Biochemist: What is the target, and where does the binder sit?

Structural biologist: It is the Death on curing protein from Enterobacterales. The site spans helices and an adjoining loop, where hydrophobic side chains lie among arginines.

Biochemist: The target sequence is: MIYFLSSQDIIGIHQRMIVAYGGLAGYADPGRIESMATRILNRHIYEGEDDIYILAAAYLLAIARGHCFNDANKRTAFASTALFLRRNGILLRFSPIHEQLTVSAAQGSLDVWHIAEALKQST

Our starting 74-residue minibinder is: MKEEVEILIFEEEREGKKIKVEATLYYDPDKDMIEGDVEIRDMKGKIIPFILFEDVKDLEEAFRIVRKILGLEN

Predicted structure:
């Protein structure tokens, strides 16, 4: 059974990032965050995606590119990805590549497959 | 209401590079569990994305998780 993040989980993580690092709090539309979280769940339920690292990469990519928040989208994206993996029994270890991985995801210069492989190599 | 119970600040060397690490641990009295995060900065203070974890039973396990995240324990 795969445990997914709710929109409330992602919003809460974002709030922790703003408290920790500063920046402009808030988000444009909670429905947008909910839709994004639902799309990742549906990738598993309706499209048959069972690879935990592909699903984790989907969170990183969607949150980093989605502009769901006024600030801290990249930090929220990586923190959410790490939490998703942890909820599913996988501890992500720190790697010097994680900053660039998140930046590349936000820019659209890496696909979900390359992101997933990079995450897997850090476990 | 979660309570901050521990902050760890120290320097580590990773692949010949110094990093600054801050691990913050919180106690959740509703779950009777610990959660936390590990913030990592380079020597220029640039924030590197960090790792969150939750549902840890006690501080000893939380310290072990922090060490595993940093590659200090397998």
């Amino acid at each position: 059974m795969i445990y997914f993040l709710s929109s409330q989980d992602i919003i809460g993580i974002h709030q922790r990032m703003i408290v920790a690092y500063g920046g402009l709090a808030g988000y444009a539309d909670p429905g947008r965050i909910e839709s994004m979280a639902t799309r990742i769940l549906n990738r598993h339920i309706y499209e048959g995606e069972d690879d935990i690292y592909i699903l984790a990469a989907a969170y990183l990519l969607a949150i980093a590119r989605g502009h769901c928040f006024n600030d801290a989208n990249k930090r929220t994206a990586f923190a959410s990805t790490a939490l998703f993996l942890r909820r599913n029994g996988i501890l992500l270890r720190f790697s010097p590549i994680h900053e660039q991985l998140t930046v590349s995801a936000a820019q659209g210069s890496l696909d979900v497959w390359h992101i997933a492989e990079a995450l897997k190599q850090s476990t | 209401m979660k309570e901050e119970v521990e902050i760890l600040i120290f320097e580590e060397e990773r692949e010949g590079k110094k990093i600054k690490v801050e691990a913050t641990l919180y106690y959740d009295p509703d779950k009777d569990m610990i959660e936390g995060d590990v913030e990592i900065r380079d020597m220029k203070g640039k924030i590197i994305p960090f790792i969150l974890f939750e549902d840890v039973k006690d501080l000893e396990e939380a310290f072990r998780i922090v060490r595993k995240i940093l590659g200090l324990e397998n």

Structural biologist: All structures and outcomes here are predicted, not measured. Each design changes the binder that is best so far, which we call the reference.

Biochemist: Binder I48 and P49, on strand 4, touch target F94 and F78 respectively. After I48L/P49A, how well does it bind?

Structural biologist: Far better, by prediction, so this becomes the reference. L48 keeps target F94, A49 touches both rings, and binder R14 and E15 gain hydrogen bonds to target F94 and S95. Removing proline may relax the strand, though this pair cannot apportion credit.

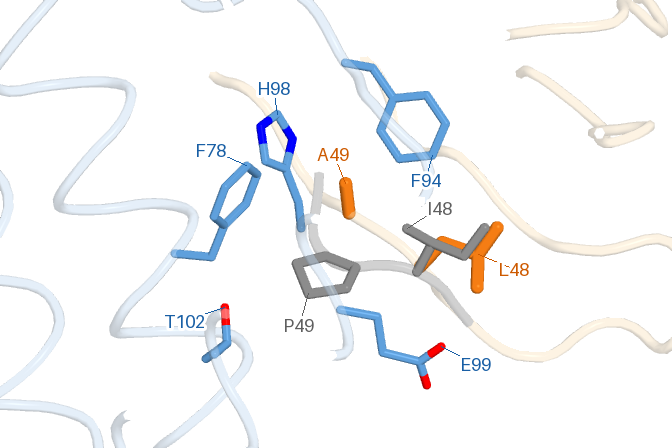
I48L/P49A near target F78 and F94, with old side chains gray, new ones orange and target residues blue. Dashes in these pictures mark polar contacts in a single prediction; some don't hold up in repeat predictions, and the text doesn't count them.

Biochemist: On strand 3, E35 forms a salt bridge with target R16, and I40 touches target F94. Is E35I/I40L an improvement?

Structural biologist: No, a large predicted step backward, with no reliable placement on the target. Losing the charge pair is a plausible cause, but L40 may contribute.

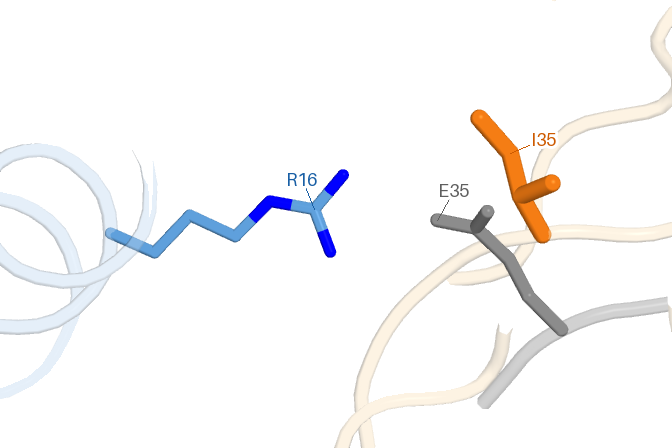
E35I beside target R16.

Biochemist: Consider E54T/I69F. Loop residue E54 touches target L83 and pairs with target R87; helix residue I69 touches target L91 and bonds backbone to backbone with target F94. Is binding raised, lowered or preserved?

Structural biologist: Predicted binding falls sharply, and the pose is uncertain. Threonine cannot supply the salt bridge, and phenylalanine might crowd the target loop.

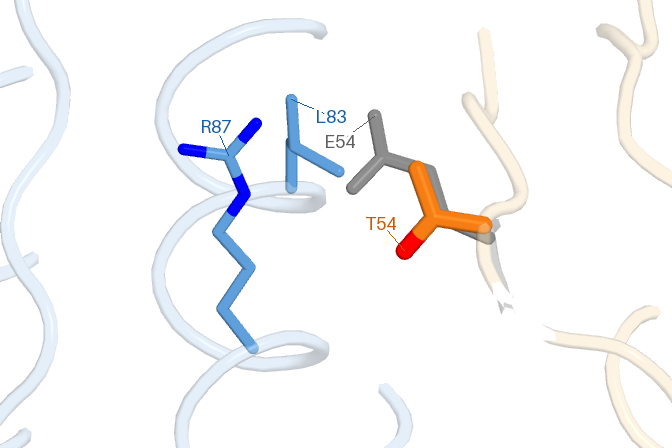
E54T laid onto the reference pose, with target L83 and R87.

Biochemist: I19, on strand 2, and L48 both rest against target F94. Quick check on I19V/L48Y: gain, loss or wash?

Structural biologist: A large predicted loss, without a dependable pose. Shortening one side chain and enlarging the other probably spoils the fit around that ring.

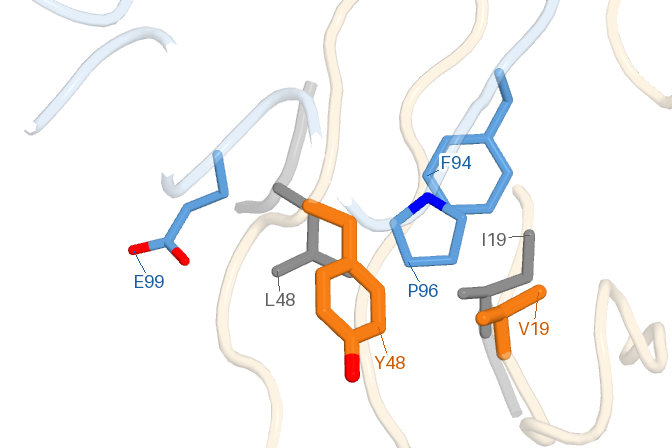
I19V/L48Y near target F94, P96 and E99.

Biochemist: E39, on strand 3, has no consistent target contact in the reference. How is binding after E39A?

Structural biologist: Better, the prediction says, and we carry it forward. A39 meets target Y21, while binder K46 loses its packing against target E99. A methyl group likely suits the aromatic neighbor better than a carboxylate does.

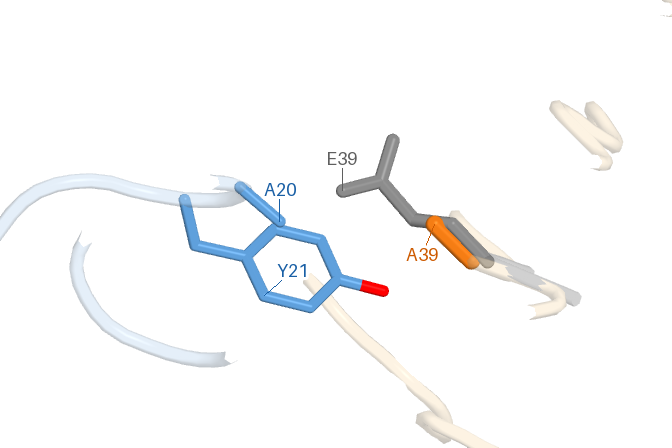
E39A beside target A20 and Y21.

Biochemist: A49 touches target F78 and F94, and now has a backbone hydrogen bond with target Y21. Does A49P improve on the reference?

Structural biologist: No, it is predicted to be much worse. Proline touches both phenylalanines and target H98, but that bond disappears, as do those from binder R14 and E15. Proline lacks an amide hydrogen and restricts the backbone, either of which could explain this.

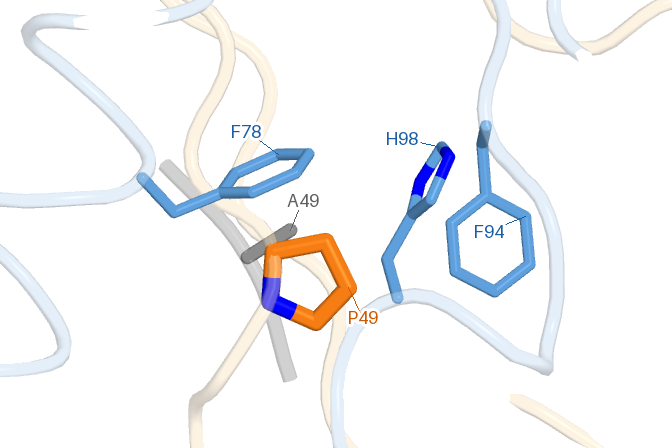
A49P near target F78, F94 and H98.

Biochemist: Consider E54Q, at the contact with target L83 and R87. What happens to binding?

Structural biologist: It drops steeply in the prediction, leaving no trustworthy pose. Glutamine is about glutamate's size but neutral, which points to the charge opposite target R87 as what matters.

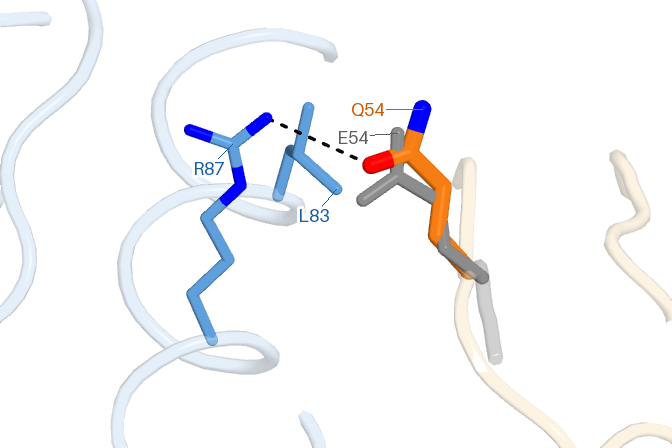
E54Q beside target L83 and R87.

Biochemist: Loop residues K46 and E54 form salt bridges with target E99 and R87 respectively. K46T/E54A: gain, loss or wash?

Structural biologist: A heavy predicted loss, with the binder's position unresolved. Both charges go, although removing that of E54 could be enough.

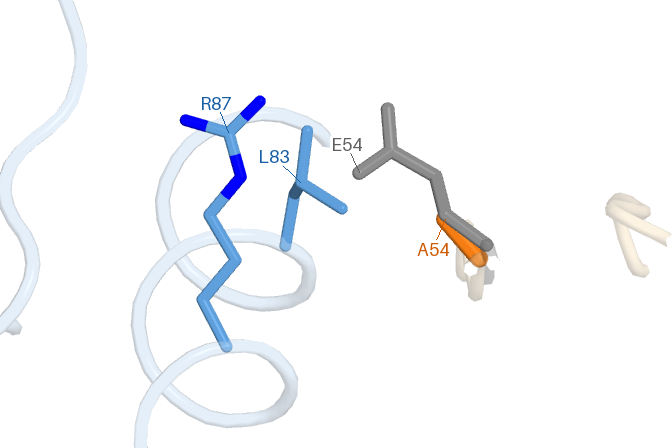
E54A beside target L83 and R87.

Biochemist: R14, on strand 1, touches target F94 and bonds to its backbone. Helix residue K68 touches target L91 and has a backbone hydrogen bond with target R93. How well does R14E/K68R bind?

Structural biologist: Less well, as modelled. E14 touches target F94 and P96, and R68 keeps target L91, but both hydrogen bonds vanish, along with one between binder E73 and target R93. A looser hold on that loop may be responsible.

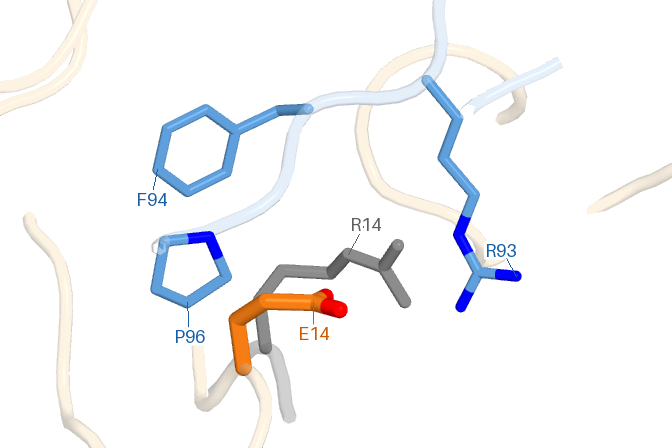
R14E near target R93, F94 and P96.

Biochemist: K17, on strand 2, touches target P96, and F53, on strand 4, lies against target R86. Is K17H/F53W an improvement?

Structural biologist: No, a large predicted setback. Both keep their partners, yet binder R14 and E15 lose their hydrogen bonds to the target. The bulkier tryptophan might shift the binder, but neither change is isolated.

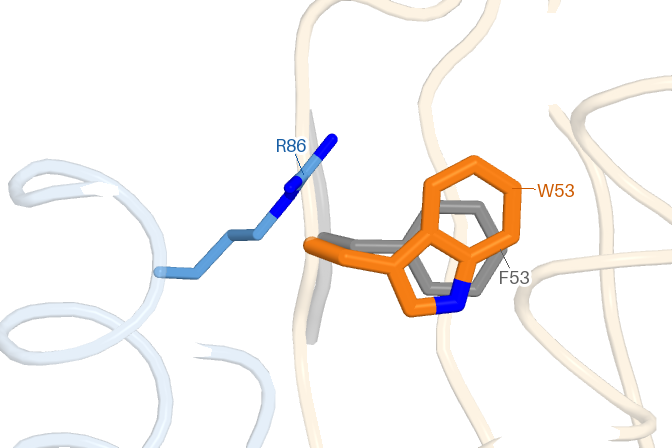
F53W beside target R86.

Biochemist: Consider I40L/D58N. I40 touches target F94 and has a backbone hydrogen bond with target Y21; loop residue D58 has no lasting target contact. Does binding rise, fall or hold?

Structural biologist: It is predicted to fall. L40 keeps both contacts and N58 gains none, while binder K68 and E73 lose their bonds with target R93. The local contacts do not explain why.

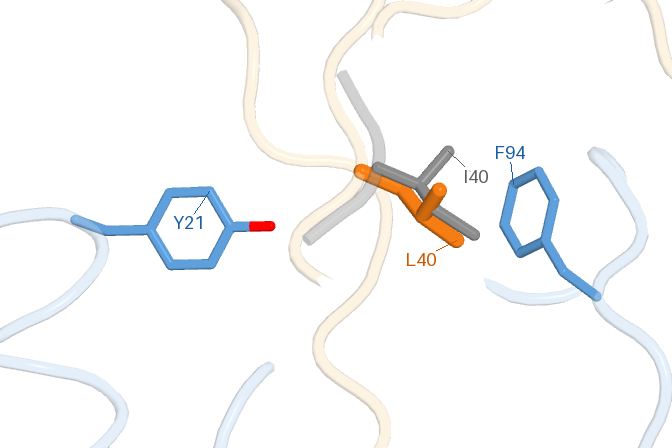
I40L near target Y21 and F94.

Biochemist: Along strand 4, A49 contacts target Y21, F78 and F94, and L52 touches target I13 and R16. A49S/L52P: gain, loss or wash?

Structural biologist: A predicted loss. S49 gives up target F78, and P52 touches target A79 and L83 instead. Binder G36 and R41 gain hydrogen bonds as R14 and E15 lose theirs. Proline may distort the strand, or serine may be too polar among aromatic rings.

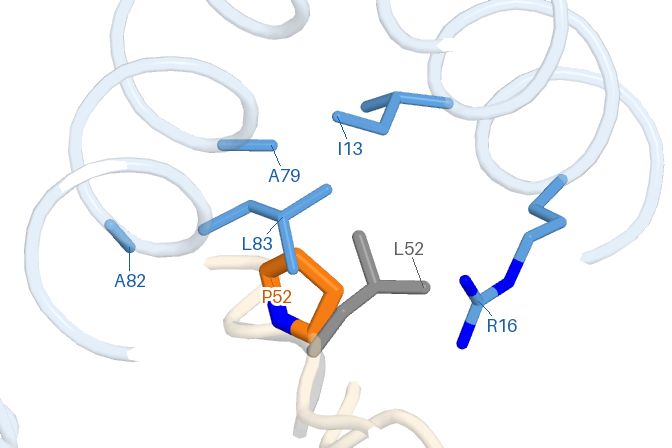
L52P among target I13, R16, A79 and L83.

Biochemist: R14 bonds to target F94, and loop residue I47 touches target Y21 and R75. After R14M/I47M, how is binding?

Structural biologist: Weaker, by prediction. M47 keeps both partners, and M14 touches target F94 and P96 without the hydrogen bond. Binder I51 loses target A82, and binder K68 its bond with target R93, suggesting altered seating.

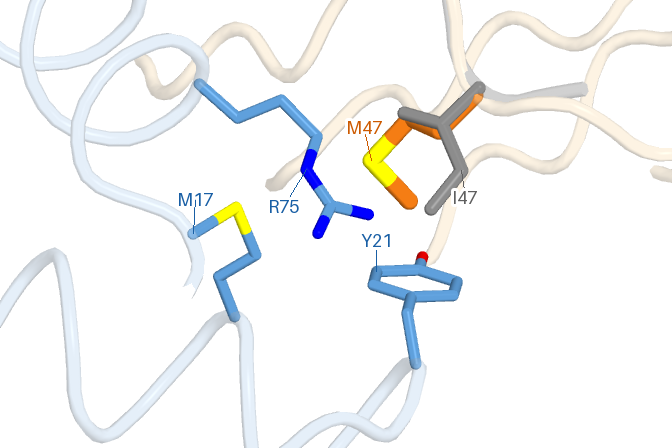
I47M near target M17, Y21 and R75.

Biochemist: I47 lies against target Y21 and R75, while helix residue F63 has no regular target contact. Does I47P/F63K beat the reference?

Structural biologist: Yes, a predicted improvement, and it becomes the reference. P47 keeps both partners, and K63 stays off the interface. Binder R41 bonds to the backbone of target A20, and binder L52 trades target I13 for L83. Proline may steady the loop, though K63 could contribute.

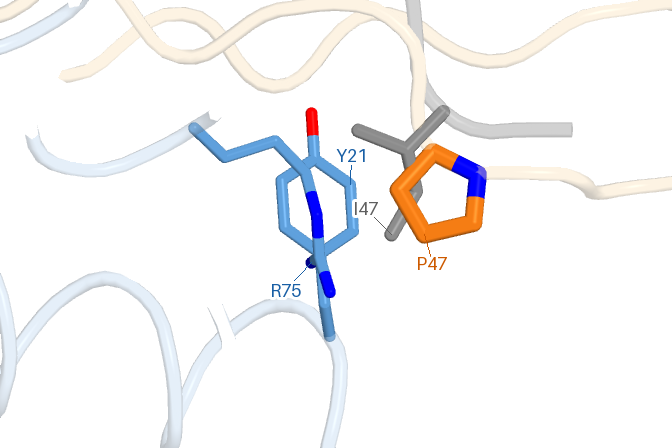
I47P beside target Y21 and R75.

Biochemist: Consider K17L, where lysine touches target P96. Does it raise, lower or preserve binding?

Structural biologist: It roughly preserves predicted binding, so the reference stays. Leucine also touches target P96, suggesting this contact relies on hydrocarbon rather than charge.

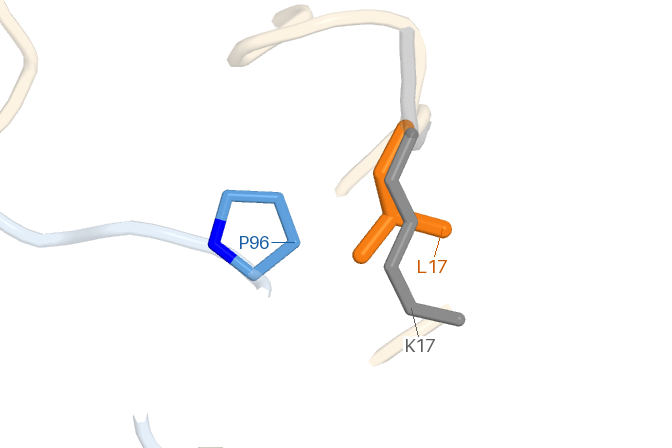
K17L beside target P96.

Biochemist: A39 sits against target Y21, and helix residue I65 only grazes target R86 and L91. A39E/I65L: gain, loss or wash?

Structural biologist: A predicted loss. L65 settles against target L91, but E39 merely brushes target A20 and Y21, and binder I40 loses its bond with that tyrosine. This fits the earlier preference for alanine, without clearing L65.

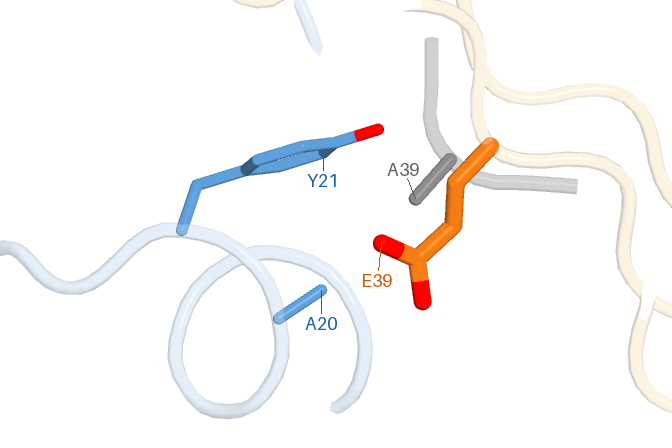
A39E beside target A20 and Y21.

Biochemist: R14 touches target F94 and P96, bonding to the former's backbone, and loop residue V56 skims target R86. How well does R14V/V56A bind?

Structural biologist: About as well, by prediction, so the reference stands. V14 keeps only the packing against target F94, and A56 makes no consistent contact. Target R86 loses binder F53 but gains a salt bridge with binder D55. The R14 bond seems dispensable, or compensated here.

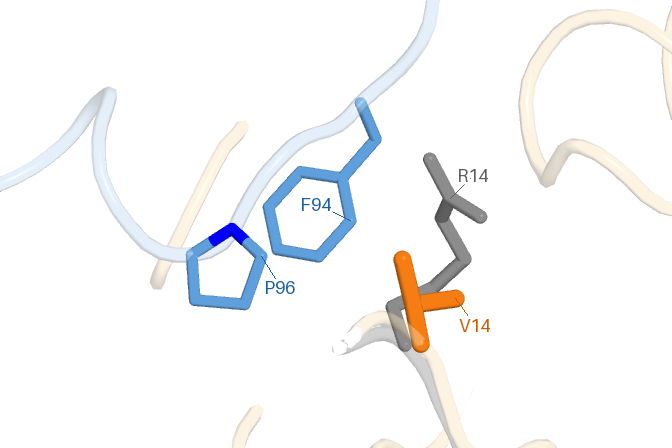
R14V near target F94 and P96.

Biochemist: Which design is best overall?

Structural biologist: The one carrying E39A/I47P/I48L/P49A/F63K, predicted to bind far better than the start, with a confidently modelled interface. Its sequence is: MKEEVEILIFEEEREGKKIKVEATLYYDPDKDMIEGDVAIRDMKGKPLAFILFEDVKDLEEAKRIVRKILGLEN

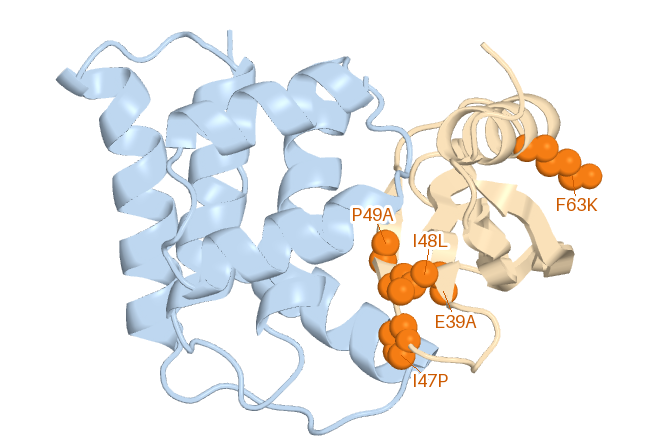
The final complex, with the target pale blue, the binder pale orange and side chains differing from the start as orange spheres.

Biochemist: What does this target want from a binder?

Structural biologist: The predictions favor a hydrophobic center with matching charges around it. Binder I19, I40, L48, A49 and I51 surround target F94, F50 covers target M17 and Y21, and K68 and I69 hold the target loop through packing and backbone bonds. Alanine is favored over glutamate at binder position 39 and over proline at 49.

The clearest charge preference is binder E54 opposite target R87. Binder E35 and D37 also pair with target R16, and K46 with target E99, though their separate contributions are unknown. Binder position 17 accepts leucine, and loop position 47 accommodates proline.

The predictions argue against neutralizing E54 or putting proline in strand 4 and, less certainly because those changes come in pairs, against larger aromatics at binder positions 48 and 53.